# A minibinder against a Sphingobacterium DUF4286 protein

## The starting design

The starting design is a 67-residue minibinder that sits against the strands and nearby loops of a DUF4286 domain-containing protein from Sphingobacterium. Nothing here comes from an assay: all structures and effects on binding are computed.

Target sequence: MYLYNISIITEDSVHAEIMDWVKTEILSQNEYPAKFLALLNSPHEGQTHCIQLVVEKEQDIETFNAKYLVPFQEFISTSHHGKAFIFDSIMKYL

Starting binder sequence: QITTTVEYETANGNVRLVEFRIRESDLEALRKKLGKPYAEFPFIDPDGDVLIARFDPDGNVEVEPIQ

Computed backbone of the complex, before any changes:
Amino acid sequence: MYLYNISIITEDSVHAEIMDWVKTEILSQNEYPAKFLALLNSPHEGQTHCIQLVVEKEQDIETFNAKYLVPFQEFISTSHHGKAFIFDSIMKYL
Amino acid sequence: QITTTVEYETANGNVRLVEFRIRESDLEALRKKLGKPYAEFPFIDPDGDVLIARFDPDGNVEVEPIQ
Repeated sequence: MYLYNISIITEDSVHAEIMDWVKTEILSQNEYPAKFLALLNSPHEGQTHCIQLVVEKEQDIETFNAKYLVPFQEFISTSHHGKAFIFDSIMKYL
Repeated sequence: QITTTVEYETANGNVRLVEFRIRESDLEALRKKLGKPYAEFPFIDPDGDVLIARFDPDGNVEVEPIQ
């Protein structure tokens, strides 16, 4: 069983649009158990949020990434380059 | 994309492995934006703790508690 944490760092100017994308294109369609969290304490200016998935297999991480995060990264790169960033962390439950 | 696995110590003294994935272009862009030799990324671990992954210019990563 794995924890897949996706940290999303946004400048204030793009935050609302990016959060709308996450809610409509990812969270509303995702079938894996997930949480969506705002970090109250971050070293970055702007805002930082996390999507957290708990999945049974490593392949479920790759399935989620291909379906949701690849298009999300393309959107950021095309529309908001340098104003939002995605950072992935993967941990195995013992 | 850079993939790296790092050990860190939990508050209880246990050792945990974490795998990080980040695009090289994002790492460079964030360093340039902040004007620093390091890039820092917050994440949440299985215990719900907010931690910082710090990437140095050589690609080494350290995990630290958020202050």

The binder's second strand pairs with a target strand, E19 and R21 making backbone hydrogen bonds to target I90 and D88. Binder R21 also forms salt bridges with target E62 and D88. Nearby, binder F20, I22, F41, F43, A53 and F55 gather around target F87.

The binder's first helix rests on target F85. On its third strand, I44 lies against target L37, L39, C50 and Q52. Each mutant is made from the best design so far and compared with it.

## E19Y/A29N/I44Q

Once E19Y/A29N/I44Q is introduced, predicted binding becomes much weaker, and the starting design stays. Binder Y19 loses the backbone hydrogen bond to target I90, while N29 still rests on target F85. Binder Q44 gives up the isoleucine's packing and its backbone hydrogen bond to target Q52, and only grazes target K35 and Y93. Disturbed strand pairing and lost nonpolar contact are both plausible causes, but this mutant cannot separate them.

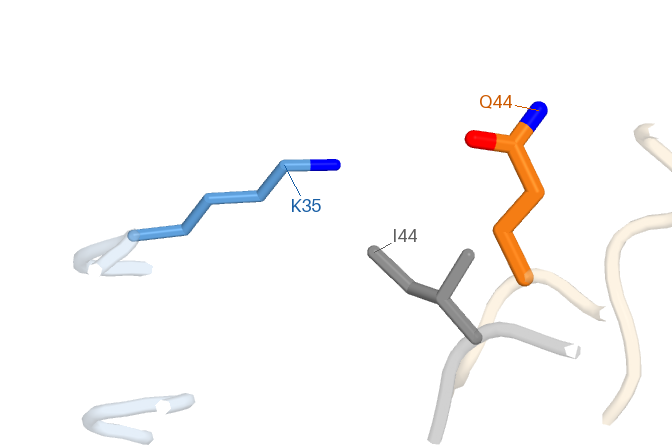
I44Q near target K35, with the old binder laid onto the new pose, the old side chain gray, the new one orange and the target's residues blue. Each close-up shows one of several predicted models, with close polar atoms joined by dashes; the discussion ignores those that don't recur across predictions.

## F41K

The binder bearing F41K is predicted to stick less well than the starting design, so the change is dropped. Binder F41 lies against target I9 and F87. The lysine instead hydrogen-bonds to target N5, S7 and the backbone of F87, and the binder takes a different pose. Burying a charge means stripping water from it, and the new hydrogen bonds probably do not repay both that cost and the loss of the ring.

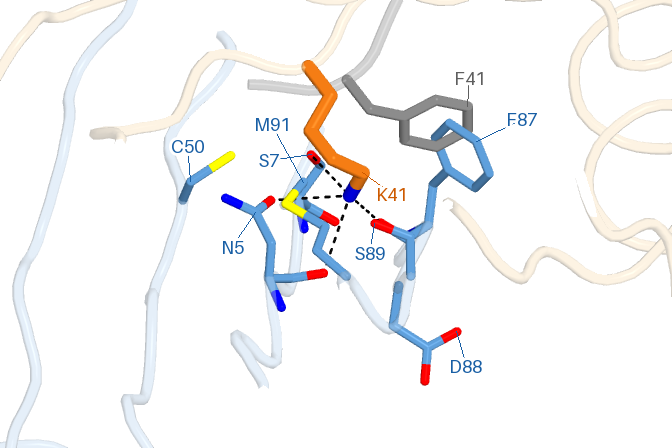
F41K among target N5, S7, F87 and S89, with the old binder laid onto the new pose.

## L17E/E19K

The predicted outcome for L17E/E19K, compared with the starting design, is a gain, and both changes are carried forward. Binder position 17 stays at the fringe of the interface, and K19 keeps the glutamate's backbone bond and packing with target I90. Binder R21 and D45 lose packing on target I90 and M91, respectively, so the contacts do not explain the gain. A positive charge may suit nearby target E58, though no salt bridge appears in this structure.

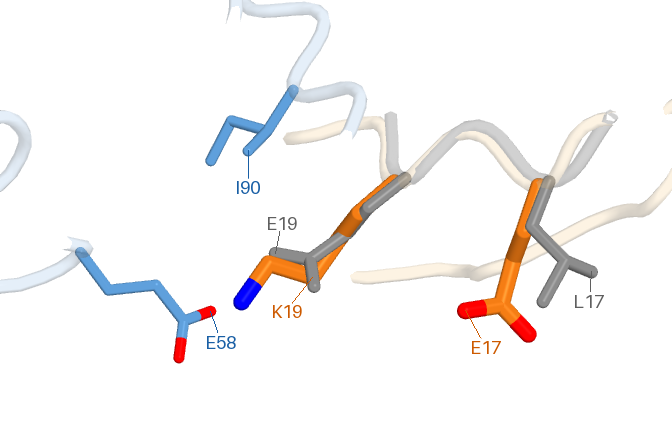
E19K and L17E with target E58 and I90.

## L34Q

In this binder, L34Q leaves predicted binding about the same and is not kept. The binder's leucine rests on target H44, which the glutamine only brushes. Meanwhile binder K33, E40 and P42 pick up contacts with target F85, H44 and T48, respectively, which may make up the difference.

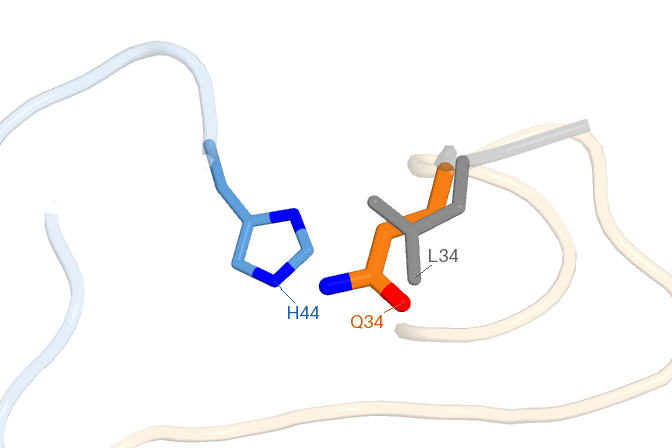
L34Q beside target H44.

## P42I

The P42I mutant's computed affinity for the target decreases, so proline stays. Binder I42 keeps the backbone hydrogen bond to target S7 and the contact with L39, and also reaches target S42 and P43. Elsewhere, some contacts form, but binder R21 loses its backbone pairing with target D88, and binder D26 and L52's predecessor I52 come off target F85 and P43. Replacing the compact, rigid proline may shift how the whole binder sits.

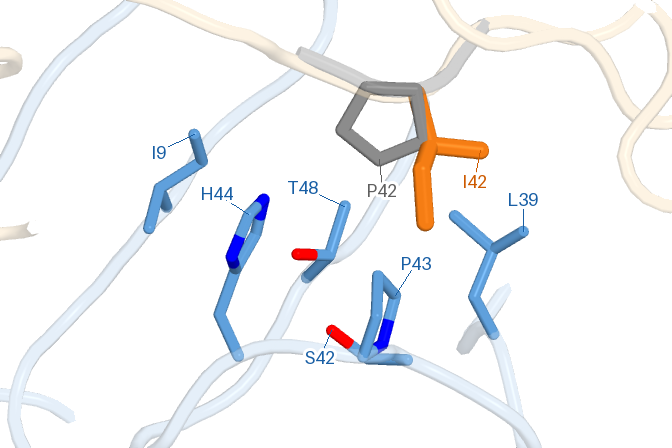
P42I with target I9, L39, S42, P43, H44 and T48.

## K19R/F20Y/R23I

With K19R/F20Y/R23I introduced, the design is modelled as a weaker binder and is set aside. Binder R19 adds a salt bridge to target E58, and Y20 still touches target S89. Binder I23 stays on target Q73 but cannot make the arginine's hydrogen bond to target S77. The backbone pairing of binder R21 with target D88 is also altered. No single change can be blamed, but a new salt bridge clearly does not guarantee improvement.

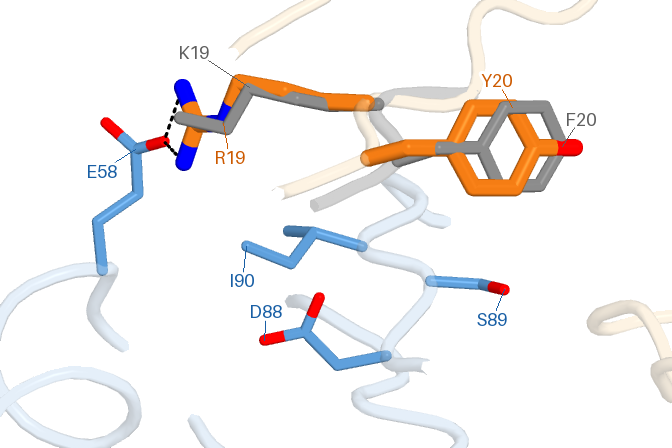
K19R and F20Y with target E58, D88, S89 and I90.

## L30R

The binder bearing L30R is expected to stick better than the best design so far, and the change is kept. Binder L30 touches target F85 and F87. The arginine keeps F85, trades F87 for I9 and hydrogen-bonds to target H44. It probably suits this spot because its carbon chain can cover nonpolar surface while its tip finds a polar partner. Among other shifts, binder K19 gains a salt bridge to target E58, while binder R21 loses its backbone pairing with target D88.

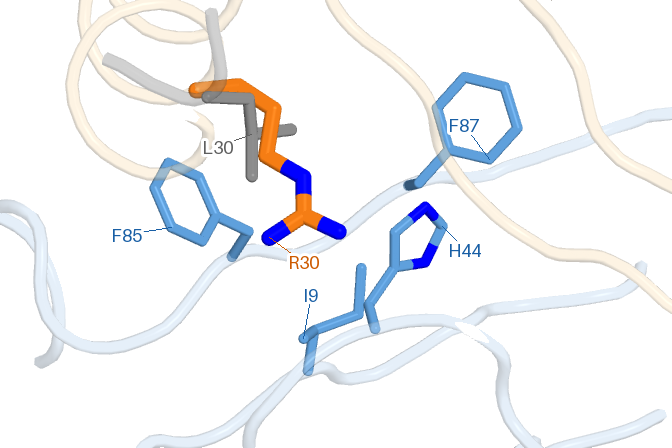
L30R among target I9, H44, F85 and F87.

## K19W/D26Y

Against the best design so far, the computed outcome for K19W/D26Y is a loss, and neither change is kept. Binder W19 holds on to target I90 but cannot form the salt bridge with E58. Binder Y26 makes more contact than the aspartate, hydrogen-bonding to target Q73 and lying against F85 and I86. The lost charge pair may outweigh this added packing, although the two changes are not tested apart.

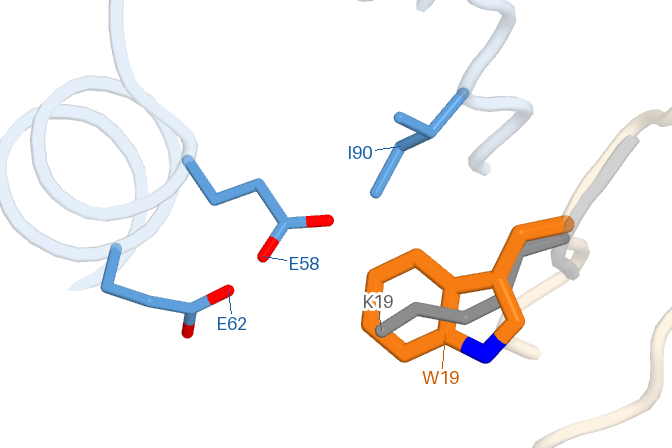
K19W with target E58, E62 and I90.

## V18T/R23E/F41I

In this binder, V18T/R23E/F41I sharply reduces predicted binding and is discarded. Binder T18 still touches target M91, but E23 lets go of target Q73. Binder I41 reaches only target F87, whereas the phenylalanine spans I9, F85 and F87. Binder F20 and F43 also come away from target F87. A loosened aromatic cluster is a likely contributor, consistent with F41K, though the other changes may share the cost.

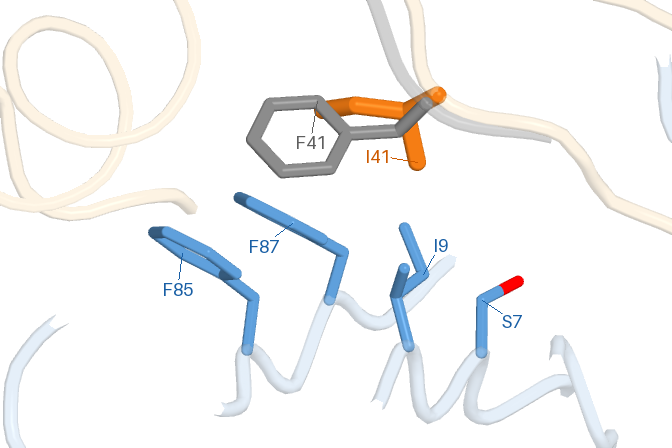
F41I with target S7, I9, F85 and F87.

## V18I/R23Q/I44N

The V18I/R23Q/I44N mutant's predicted affinity falls steeply, and the best design so far stands. Binder I18 keeps the contact with target M91, while Q23 has no stable partner. Binder N44 retains target L39 but loses C50 and Q52, including the backbone hydrogen bond. As with I44Q, a polar amide here accompanies a large loss. This suggests a need for a nonpolar side chain, though neither mutant isolates the position.

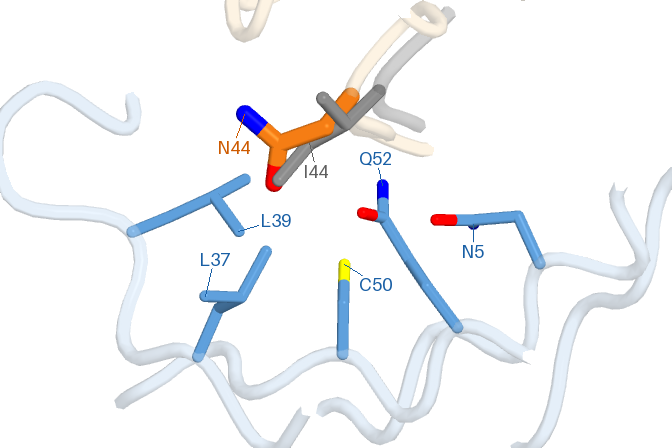
I44N with target N5, L37, L39, C50 and Q52.

## R16Q/A29I/I52L

Once R16Q/A29I/I52L is introduced, the design is predicted to bind more tightly, and all three changes are carried forward. Binder R16 has no stable contact in the preceding design, whereas Q16 lies on target M91 and hydrogen-bonds to the backbone of K92. Binder I29 covers target H81 as well as F85, and L52 stays on target P43. Binder R21 also regains its backbone pairing with target D88. A closer fit at the rim may explain the gain, but the credit belongs to the set.

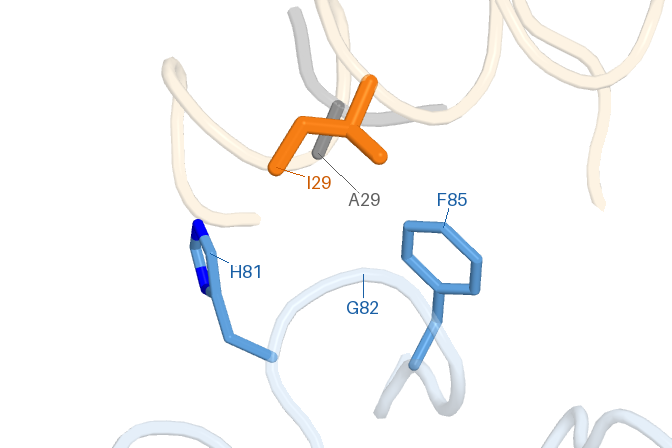
A29I with target H81, G82 and F85.

## K33R

The binder bearing K33R is modelled to stick about as well as the best design so far, so lysine stays. Both side chains form a salt bridge with target E11, but the arginine lacks the hydrogen bond to the backbone of target G82. That bond seems to matter little while the charge pair remains.

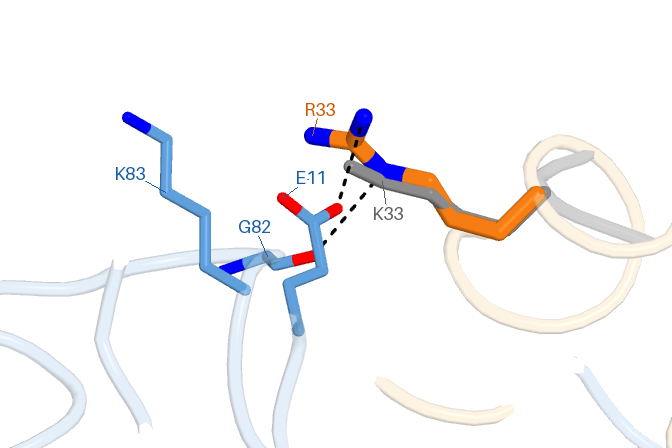
K33R with target E11, G82 and K83.

## E17V/R21H/F43Q

The predicted outcome for E17V/R21H/F43Q, relative to the best design so far, is a large loss, and the mutant is dropped. Binder position 17 remains peripheral. Binder H21 keeps the backbone pairing with target D88 but loses the salt bridges to E62 and D88 and the hydrogen bond to Y4, as might be expected of a shorter, mostly neutral side chain. Binder Q43 still touches target F87 and hydrogen-bonds to S89, but no longer covers M91. Lost charge pairs, lost aromatic packing or both could be responsible.

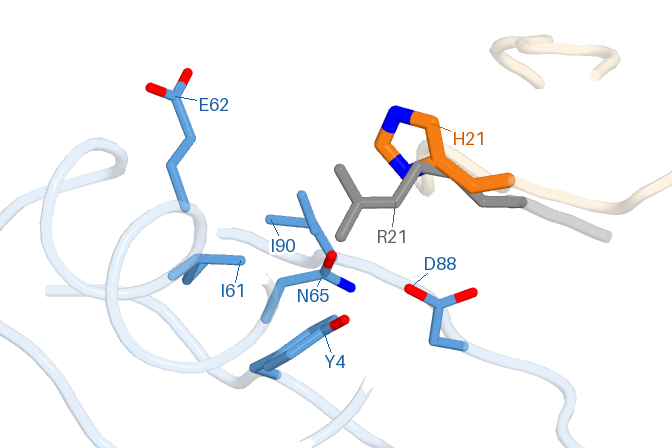
R21H with target Y4, E62, D88 and I90.

## S25E

In this binder, S25E does not appreciably alter computed binding and is not adopted. The binder's serine has no lasting target contact, while the glutamate touches and hydrogen-bonds to target H81. At the edge of an interface, such a bond may simply replace one made with water.

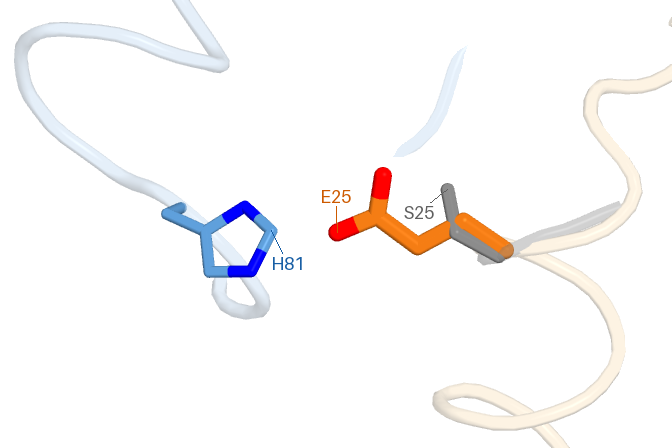
S25E beside target H81.

## V15L

The V15L mutant's predicted affinity is roughly maintained, and valine stays. Either binder side chain only grazes target L94, so the extra carbon apparently finds nothing useful to cover.

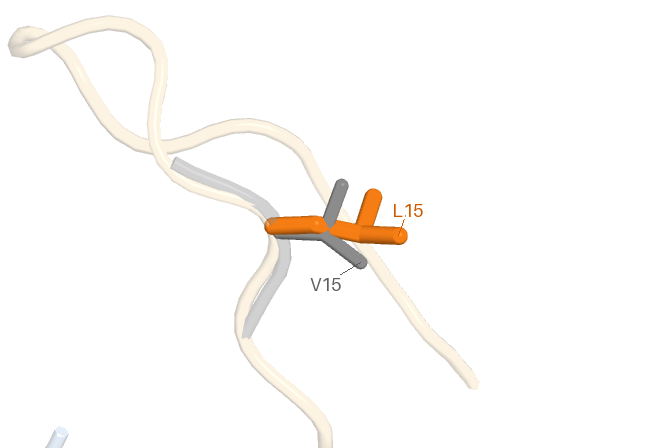
V15L, with no target residue close enough to be drawn.

## N14L

With N14L introduced, the design is predicted to bind neither more tightly nor more weakly, and asparagine stays. Both binder side chains rest on target L94, which binder Q16 now touches too. L94 ends the target chain and may be too exposed to reward a more nonpolar partner.

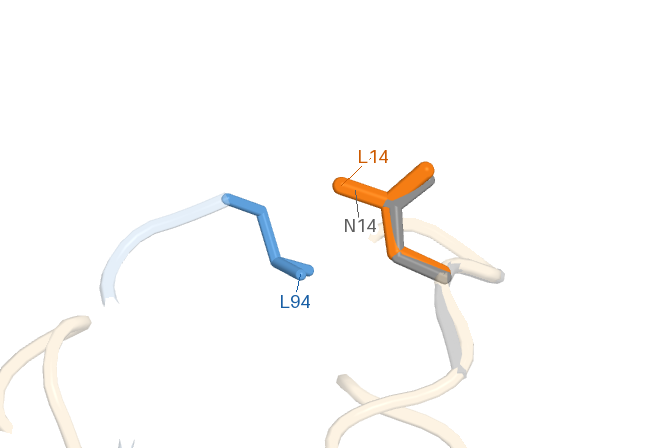
N14L beside target L94.

## The final design

The best design overall carries R16Q/L17E/E19K/A29I/L30R/I52L. It is predicted to bind far better than the starting design, and its interface is modelled with confidence.

Final binder sequence: QITTTVEYETANGNVQEVKFRIRESDLEIRRKKLGKPYAEFPFIDPDGDVLLARFDPDGNVEVEPIQ

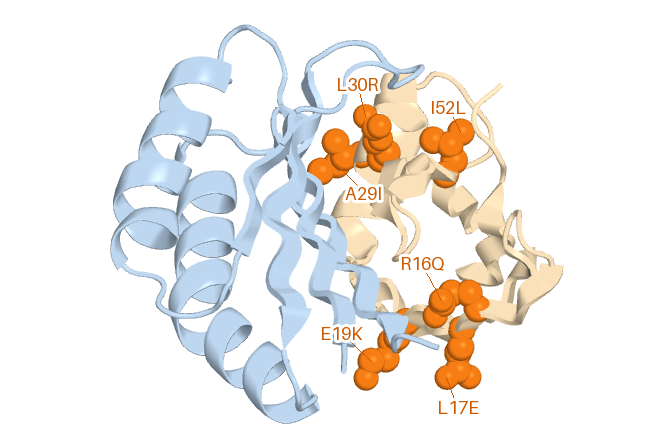
The whole final complex, with the target pale blue, the binder pale orange and the side chains that differ from the start as orange spheres.

## What this target wants from a binder

The predictions favor a nonpolar center, with binder F20, F41 and F43 around target F87, and binder I44 against target L39, C50 and Q52. Single changes support phenylalanine over lysine at binder position 41 and proline over isoleucine at 42. The case against polar side chains at 43 and 44 rests on combined changes.

Beside that center, they favor a binder strand paired with target D88 and I90 and carrying positive side chains: K19 for target E58, and R21 for target E62 and D88. Binder R23 is also worth keeping, since every mutant replacing it fares worse, though always alongside other changes.

Toward the rim, the predictions favor arginine at binder position 30, where it combines packing with a hydrogen bond, and Q16, I29 and L52 as a group. Binder positions 14, 15, 25, 33 and 34 tolerate the changes tried without benefiting. The predictions argue against giving up central packing or established charge pairs, even when new hydrogen bonds appear in return.